Biochemist: The target is a DNA-binding helix-turn-helix protein from Eubacteriales, possibly a single domain of it. What is the site like?

Structural biologist: It is mostly charged helical surface near the N-terminus, plus a loop with exposed backbone and a neighbouring leucine and phenylalanine. All structures and binding changes here are computed predictions, not observations.

Biochemist: The target sequence is: MALTIQERLKDLRVERGLTLGQLAEQTHLSKSALGSYEADDFKDISHYALIRLAKFYGVTADYLLGLA

The starting binder, an antibody Fv, is: VH: QVQLVQSGAEVKKPGSSVKVSCKASGYTFTDATMSWVRQAPGQGLEYLGYINLDPLVANYNDKFKGRVTITADKSTSTAYMELSSLRSEDTAVYYCARRDYRPGRPQTEVWGQGTMVTVSS VL: DVVMTQSPLSLPVTLGQPASISCRSSQSLLDRVLEMHVYWFQQRPGQSPRRLIYKVSNRDSGVPDRFSGSGSGTDFTLKISRVEAEDVGVYYCMQILEAQITFGQGTKLEIK

Computed backbone of the complex, before any changes:
């Protein structure tokens, strides 16, 4: 079963062993926004945040979006 | 080939500190996380902490909070673990382990050979 | 704190027979992603540990396909379909939970 974007984002953060606060500091995104992106509820993620997270984690946007 | 080579065995007195090094070779040092795990004689594995290598962010097992410091030097591809206020129960083999994190590729993990630290008076 | 409990702690097995090792988390994680971060390690006598399985069921590169992992919730299992002489050693499960790592106590596999 394929992971959702929320699950992929959480998986990447847990794999790196980062807290949401540590991720916020490194990506210059707010901690509350990052928490929302990983939540089960559907959330719109801005293309700006998506690009920052893809670059930070070293993955493609297609991977995050579930298109790869 | 990825290799992790650790510093040699150490004998320490209670109350002192030990600093174990772990030198990585074989590819880019910063493409990974580096974990520190110990094993007392005849016992199981116990996690100490780890460090992201880019960015340099360390996290620790709460059991060792205040006694363990994990650092890295990117220019020498070397990670360090320092354990202070040593006690006899800190006698163990200390391992470093590197987790290479790249989505969409087979995952690998490499361990150092271990460093015996003996704490005795 | 989360405790990972393995059973059995000692596992004598006849060569060529299957083996099964259980690992139980003391705490339901109620989160599909967190439940995925369970790992299995092998430590042969006199050697450093080696990771066999990452994220519940994925074999590391170079790990024989006779090793498989499964589980969900609080219960996870490592299976060896046919035990070989080189499988002697101690097996550990491990869980990552929000920057904390916890190992099980280990299961000593030996040939009887």
């Amino acid at each position: 079963m394929a992971l959702t974007i929320q699950e992929r984002l959480k998986d990447l953060r847990v794999e790196r062993g980062l807290t949401l606060g540590q991720l916020a500091e490194q990506t210059h995104l707010s901690k509350s926004a990052l928490g929302s992106y990983e939540a089960d509820d559907f959330k719109d993620i801005s293309h700006y945040a998506l690009i920052r997270l893809a670059k930070f984690y070293g993955v493609t946007a297609d991977y995050l979006l579930g298109l790869a | 080939q990825v290799q992790l080579v650790q510093s040699g065995a150490e004998v320490k007195k209670p109350g002192s500190s030990v600093k174990v090094s772990c030198k990585a070779s074989g590819y880019t040092f910063t493409d990974a996380t580096m974990s520190w795990v110990r094993q007392a004689p005849g016992q199981g594995l116990e996690y100490l902490g780890y460090i992201n290598l880019d960015p340099l962010v360390a996290n620790y097992n709460d059991k060792f909070k205040g006694r363990v410091t994990i650092t890295a030097d990117k220019s020498t591809s070397t990670a360090y673990m320092e354990l202070s206020s040593l006690r006899s129960e800190d006698t163990a083999v200390y391992y470093c382990a590197r987790r290479d994190y790249r989505p969409g590729r087979p995952q690998t993990e490499v361990w150092g050979q271990g460093t015996m630290v003996t704490v005795s008076s | 704190d989360v405790v990972m409990t393995q059973s059995p702690l000692s596992l004598p097995v006849t060569l060529g027979q299957p083996a099964s090792i259980s690992c139980r988390s003391s705490q339901s994680l109620l989160d599909r992603v967190l439940e995925m971060h369970v790992y299995w390690f092998q430590q042969r006598p006199g050697q450093s540990p080696r990771r066999l399985i990452y994220k519940v069921s994925n074999r590391d590169s170079g790990v024989p396909d006779r090793f498989s992992g499964s589980g969900s919730g609080t219960d996870f299992t490592l299976k060896i379909s046919r035990v070989e002489a080189e499988d002697v050693g101690v097996y550990y499960c491990m869980q990552i939970l929000e920057a904390q790592i916890t190992f099980g106590q280990g299961t000593k596999l030996e040939i009887k």

H: and L: mark its heavy and light chains, and target residues have no prefix. Numbering is sequential along each chain.

Step one is H:N59L/H:Y101N/L:R32I. H:N59 hydrogen-bonds to Q22 and the G17 backbone, H:Y101 lies against E15 and R16, and L:R32 touches M1 and pairs with E7. True or false: this would boost affinity.

Structural biologist: False; predicted affinity goes down. No reliable pose emerges. Losing hydrogen bonds, an aromatic ring or a charge could each contribute, and the start remains the working design.

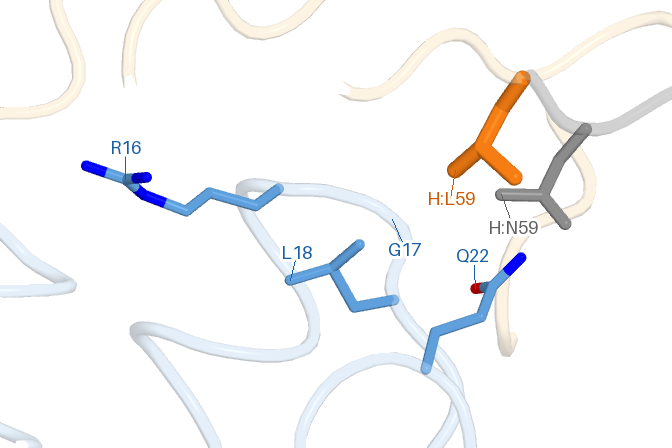
H:N59L near G17 and Q22, with the old side chain gray, the new one orange and target residues blue. Throughout, dashed lines are the polar contacts of just the one model drawn; only those that persist from model to model count as bonds in the text.

Biochemist: H:N52 hydrogen-bonds to the R16 backbone and touches L18. Does the H:N52E variant hold on as well?

Structural biologist: No, it is predicted to hold on far less well. Its placement is uncertain, but a longer, charged side chain probably cannot replace an amide that donates a hydrogen bond to backbone.

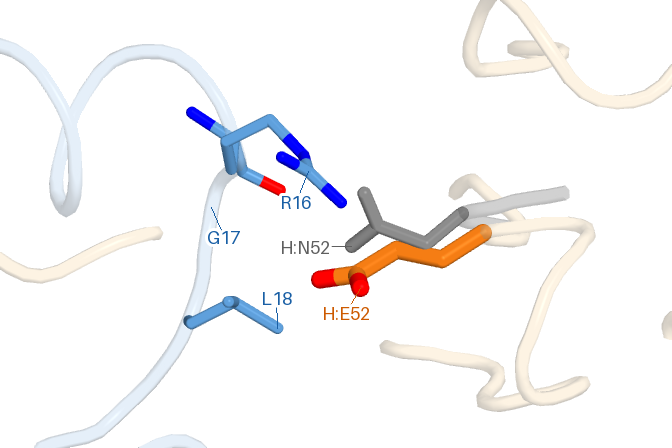
H:N52E laid onto the earlier design's pose, beside R16, G17 and L18.

Biochemist: H:T33, in CDR-H1, only grazes R16. Would H:T33I count as affinity-maturing?

Structural biologist: Yes, it matures predicted affinity and enters the working design. Isoleucine rests against R16, probably covering the hydrocarbon stretch of the arginine better than the smaller, polar threonine.

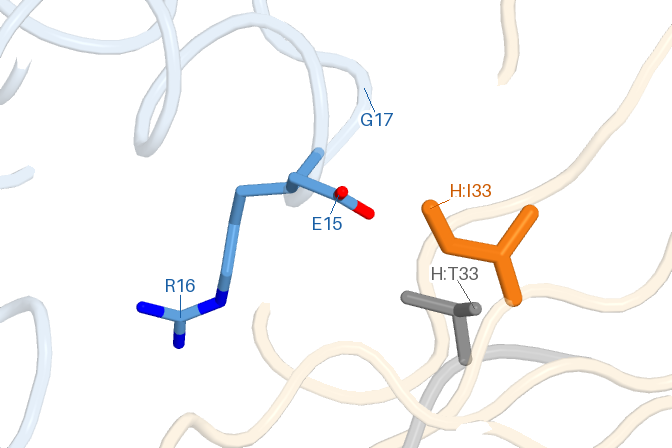
H:T33I beside E15, R16 and G17.

Biochemist: H:P55 touches Q26 and F56, L:H37 hydrogen-bonds to D11 and touches V14 and E15, and L:E98 pairs with K10 and R13. Tell me what H:P55E/L:H37W/L:E98Q does to affinity.

Structural biologist: It lowers it sharply in the prediction. H:E55 adds a salt bridge to R16, but L:W37 lacks the D11 hydrogen bond, L:Q98 has no stable contact, and L:R32 loses its E7 bridge. The light chain's polar losses may outweigh the new pair, though no single swap can be blamed.

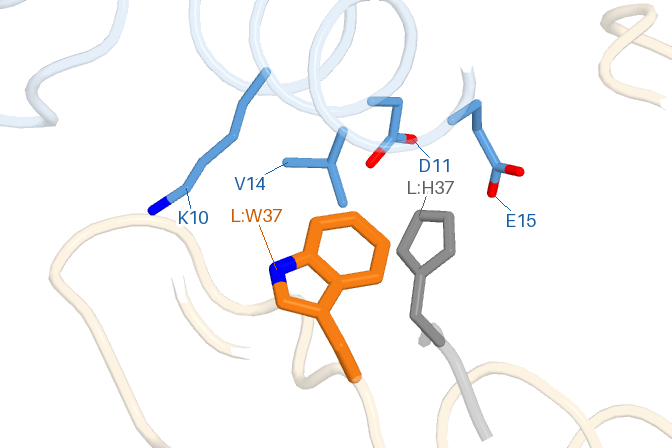
L:H37W among K10, D11, V14 and E15.

Biochemist: H:N59 bonds to G17 and Q22, L:D31 pairs with K10, and L:R32 holds E7 and the A2 backbone. True or false: with H:N59T/L:D31E/L:R32D, binding falls short of the working design.

Structural biologist: True, computed binding is far weaker, with no dependable pose. An acid facing E7 could turn attraction into repulsion, but the other swaps may matter too.

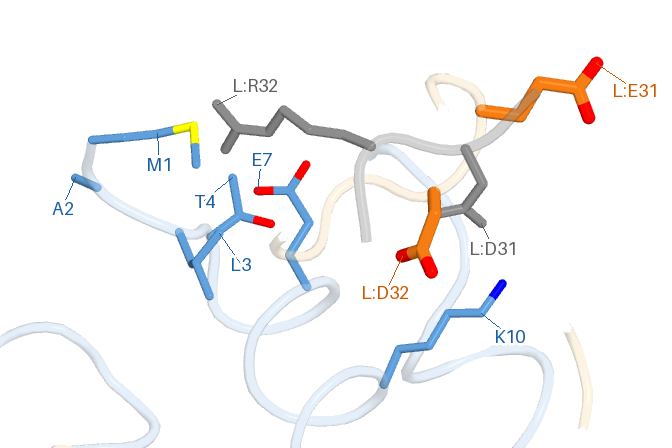
L:R32D and L:D31E laid onto the earlier design's pose, near A2, E7 and K10.

Biochemist: Next is L:L29S/L:V38R/L:I96Y. The first two positions have no lasting target contact, and L:I96 in CDR-L3 just brushes V14. True or false: this would raise affinity.

Structural biologist: True, predicted affinity goes up, and all three swaps carry forward. L:Y96 sits against V14 and hydrogen-bonds to its backbone, while the other two still make no stable contact. Tyrosine is the visible candidate, but the others could act indirectly through loop shape.

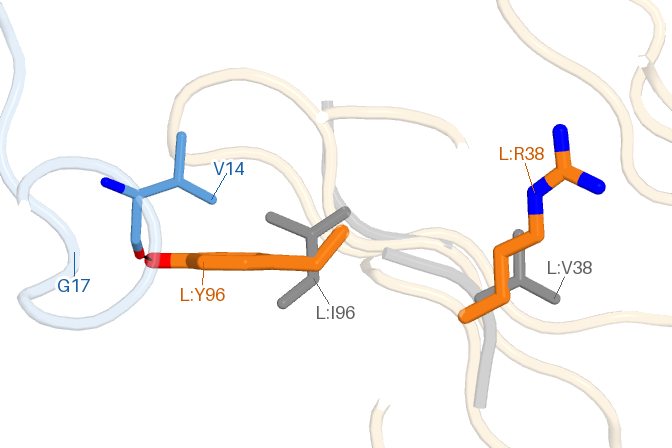
L:I96Y and L:V38R with V14 and G17.

Biochemist: H:I33 rests against R16. Does the H:I33P variant keep as good a grip?

Structural biologist: No, the modelled grip is far weaker. Proline gives up the R16 packing and only skims E15. H:N52 gains a bond to R16, but links to Q22, E15 and K10 disappear elsewhere. Proline probably offers too little reach and may distort the backbone.

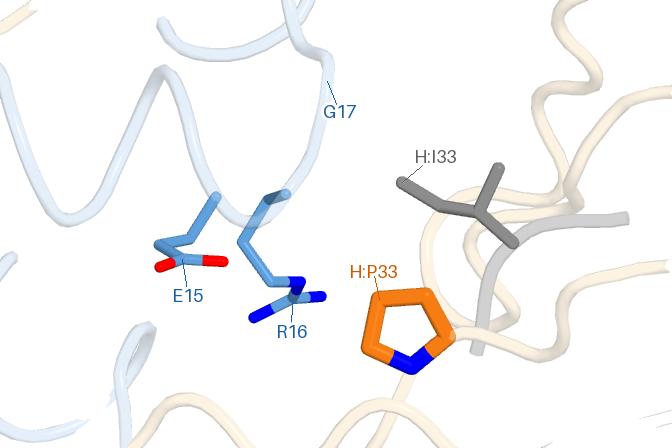
H:I33P beside E15, R16 and G17.

Biochemist: L:E98 forms salt bridges with K10 and R13. Would L:E98Y be an affinity-maturing swap?

Structural biologist: No, it erodes predicted affinity. Tyrosine finds no lasting partner, and contacts elsewhere with E15, A2 and K10 drop away. This basic patch seems to prefer a negative charge to an aromatic ring.

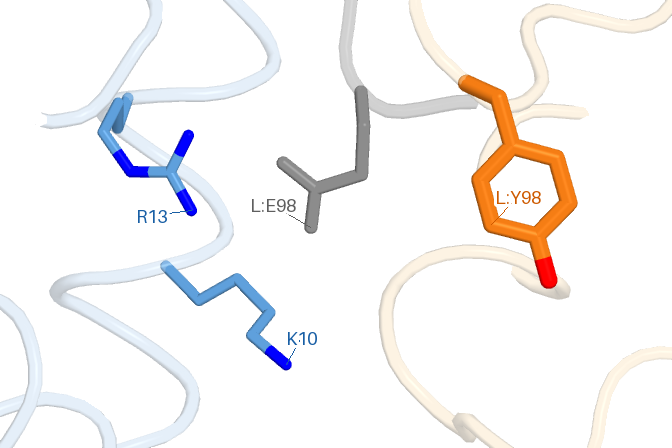
L:E98Y with K10 and R13.

Biochemist: In the working design, H:P55 in CDR-H2 lies against Q26. What does H:P55V do to affinity?

Structural biologist: It raises predicted affinity greatly and joins the working design. Valine contacts both Q26 and F56, although the H:D54 backbone loses its bond to R16. A compact, branched hydrophobe probably suits the phenylalanine, and removing proline may let the loop settle.

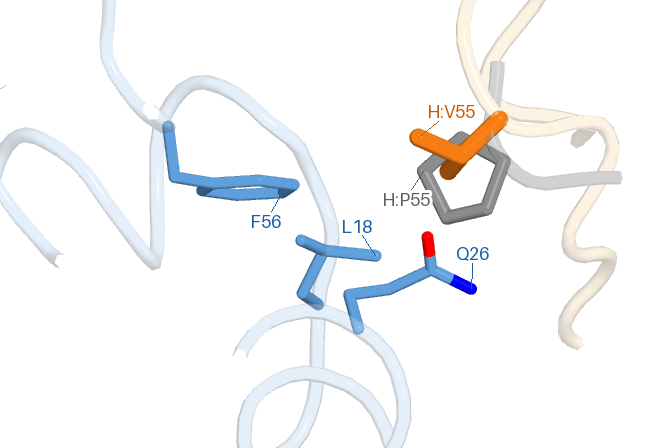
H:P55V beside L18, Q26 and F56.

Biochemist: Now H:V55W/H:N59L/H:R99N. H:V55 touches Q26 and F56, H:N59 bonds to G17 and Q22, and H:R99 bonds to the E15 backbone. True or false: the binder no longer binds as well.

Structural biologist: True, it is expected to bind much less well. Tryptophan adds L18 to its contacts while H:V57 loses it, and H:L59 touches T19. The hydrogen bonds from H:59 and H:99 vanish. Extra bulk apparently fails to compensate, though the swaps' effects cannot be separated.

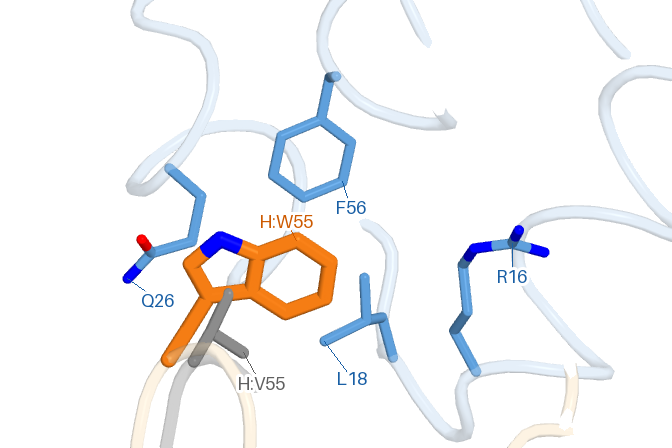
H:V55W beside R16, L18, Q26 and F56.

Biochemist: H:P103, in CDR-H3, scarcely reaches G58. True or false: H:P103N would boost affinity.

Structural biologist: False; computed affinity stays about level, so proline remains. Asparagine brushes L12, R16, G58 and V59, and such glancing contacts probably contribute little.

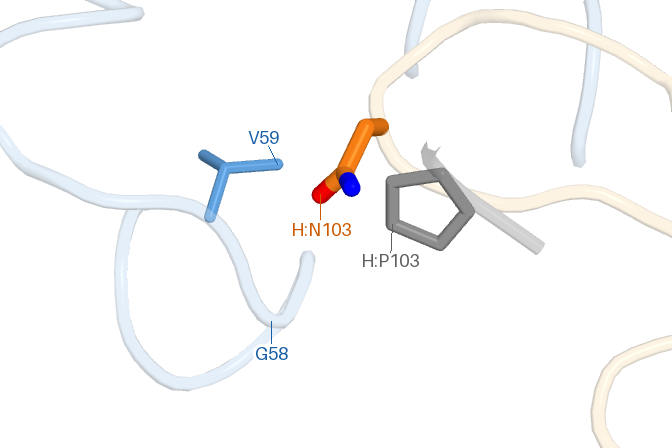
H:P103N near G58 and V59.

Biochemist: L:Y96 touches V14 and bonds to its backbone. Does L:Y96Q hold on as well as before?

Structural biologist: Yes, about as well in the prediction. Glutamine makes the same contacts, suggesting the ring is dispensable. The working design keeps tyrosine.

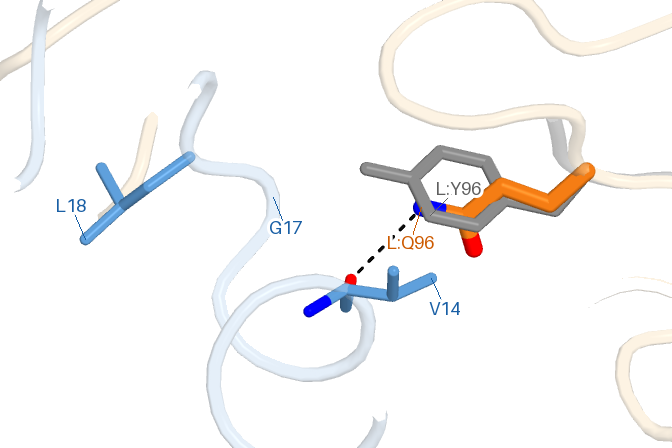
L:Y96Q with V14, G17 and L18.

Biochemist: H:N59 bonds to G17 and Q22, L:V33 nestles among E7, K10 and D11, and L:Y96 holds V14. Would H:N59L/L:V33Y/L:Y96K mature affinity?

Structural biologist: No, predicted affinity erodes severely. Leucine trades its position's hydrogen bonds for contact with T19, L:Y33 touches V14 in place of E7, and lysine only grazes V14 and E15. H:Y50 also loses its G17 bond. A loosened hold on the target's loop is a plausible cause, as is crowding by the new tyrosine.

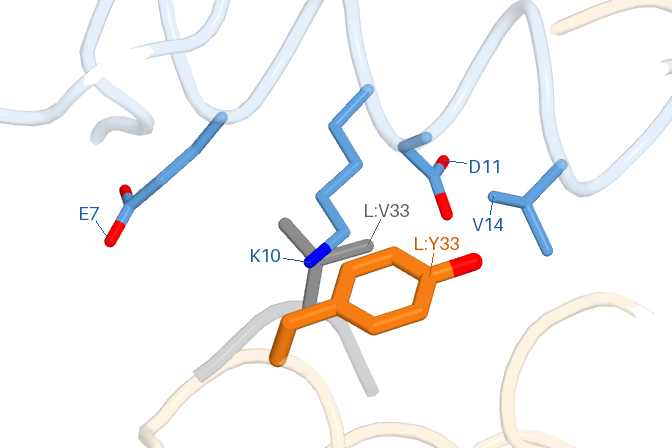
L:V33Y among E7, K10, D11 and V14.

Biochemist: L:L34, in CDR-L1, leans on K10. Tell me what L:L34G does to affinity.

Structural biologist: It leaves modelled affinity essentially unchanged, and leucine stays. Glycine loses the contact, while L:R32 gains packing against E7. That may compensate, or the leucine may simply add little.

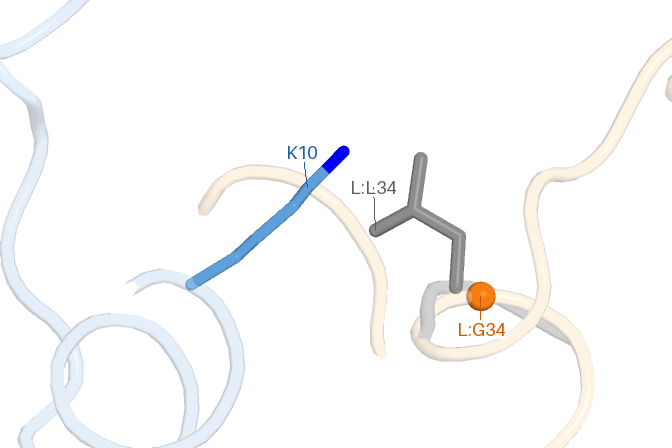
L:L34G beside K10.

Biochemist: Back to L:Y96 and its hold on V14. True or false: with L:Y96R, the binder no longer matches the working design.

Structural biologist: False; it is predicted to bind about as well, though tyrosine is retained. Arginine hardly reaches V14 and lacks the backbone bond, so the contacts don't explain the tie. That cautions against crediting this bond for the gain from L:L29S/L:V38R/L:I96Y.

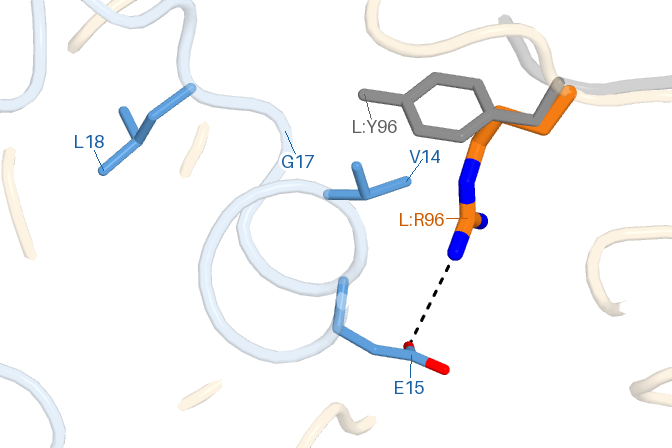
L:Y96R with V14, E15, G17 and L18.

Biochemist: H:V55 sits against Q26 and F56. True or false: H:V55D would improve affinity.

Structural biologist: False; predicted affinity drops steeply. Aspartate keeps Q26 but loses F56, and H:V57 slips off L18. A carboxylate probably pays too much to shed water beside those nonpolar residues.

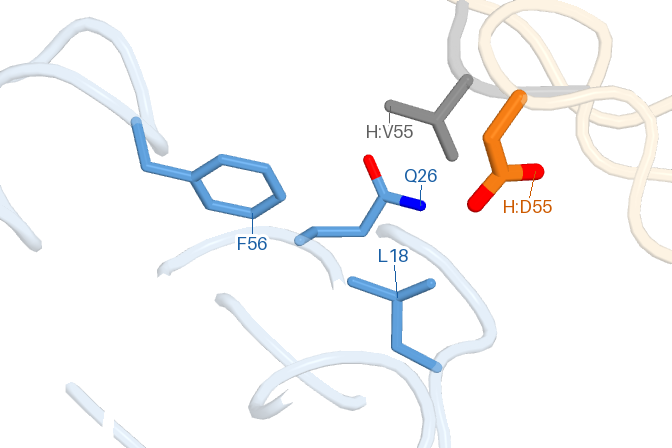
H:V55D beside L18, Q26 and F56.

Biochemist: Which design ranks best overall?

Structural biologist: The one carrying H:T33I/H:P55V/L:L29S/L:V38R/L:I96Y, predicted to bind far better than the start, with a confidently modelled interface. Its sequence is: VH: QVQLVQSGAEVKKPGSSVKVSCKASGYTFTDAIMSWVRQAPGQGLEYLGYINLDVLVANYNDKFKGRVTITADKSTSTAYMELSSLRSEDTAVYYCARRDYRPGRPQTEVWGQGTMVTVSS VL: DVVMTQSPLSLPVTLGQPASISCRSSQSSLDRVLEMHRYWFQQRPGQSPRRLIYKVSNRDSGVPDRFSGSGSGTDFTLKISRVEAEDVGVYYCMQYLEAQITFGQGTKLEIK

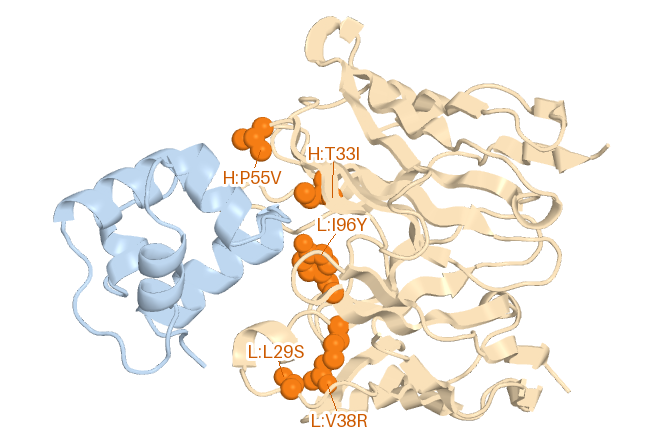
The whole final complex, with the target pale blue, the binder pale orange and side chains that differ from the start as orange spheres.

Biochemist: So what does this target want from a binder?

Structural biologist: The predictions favor branched hydrophobes at two heavy-chain positions: isoleucine at H:33 against R16, and valine at H:55 against Q26 and F56. They also favor asparagine at H:52 for the R16 backbone and an acid at L:98 for K10 and R13. Single swaps support each of these.

Less directly, since they change only in combinations, the predictions favor keeping H:N59 on G17 and Q22, H:R99 and H:Y101 around E15, and small L:V33 on the helix. The same goes for the polar matches of L:D31 with K10, L:R32 with E7 and L:H37 with D11. H:103, L:34 and L:96 tolerate the single swaps tried there.

The swaps to avoid, on these predictions, are acids at H:52 or H:55, proline at H:33, and those that remove the charge at L:98.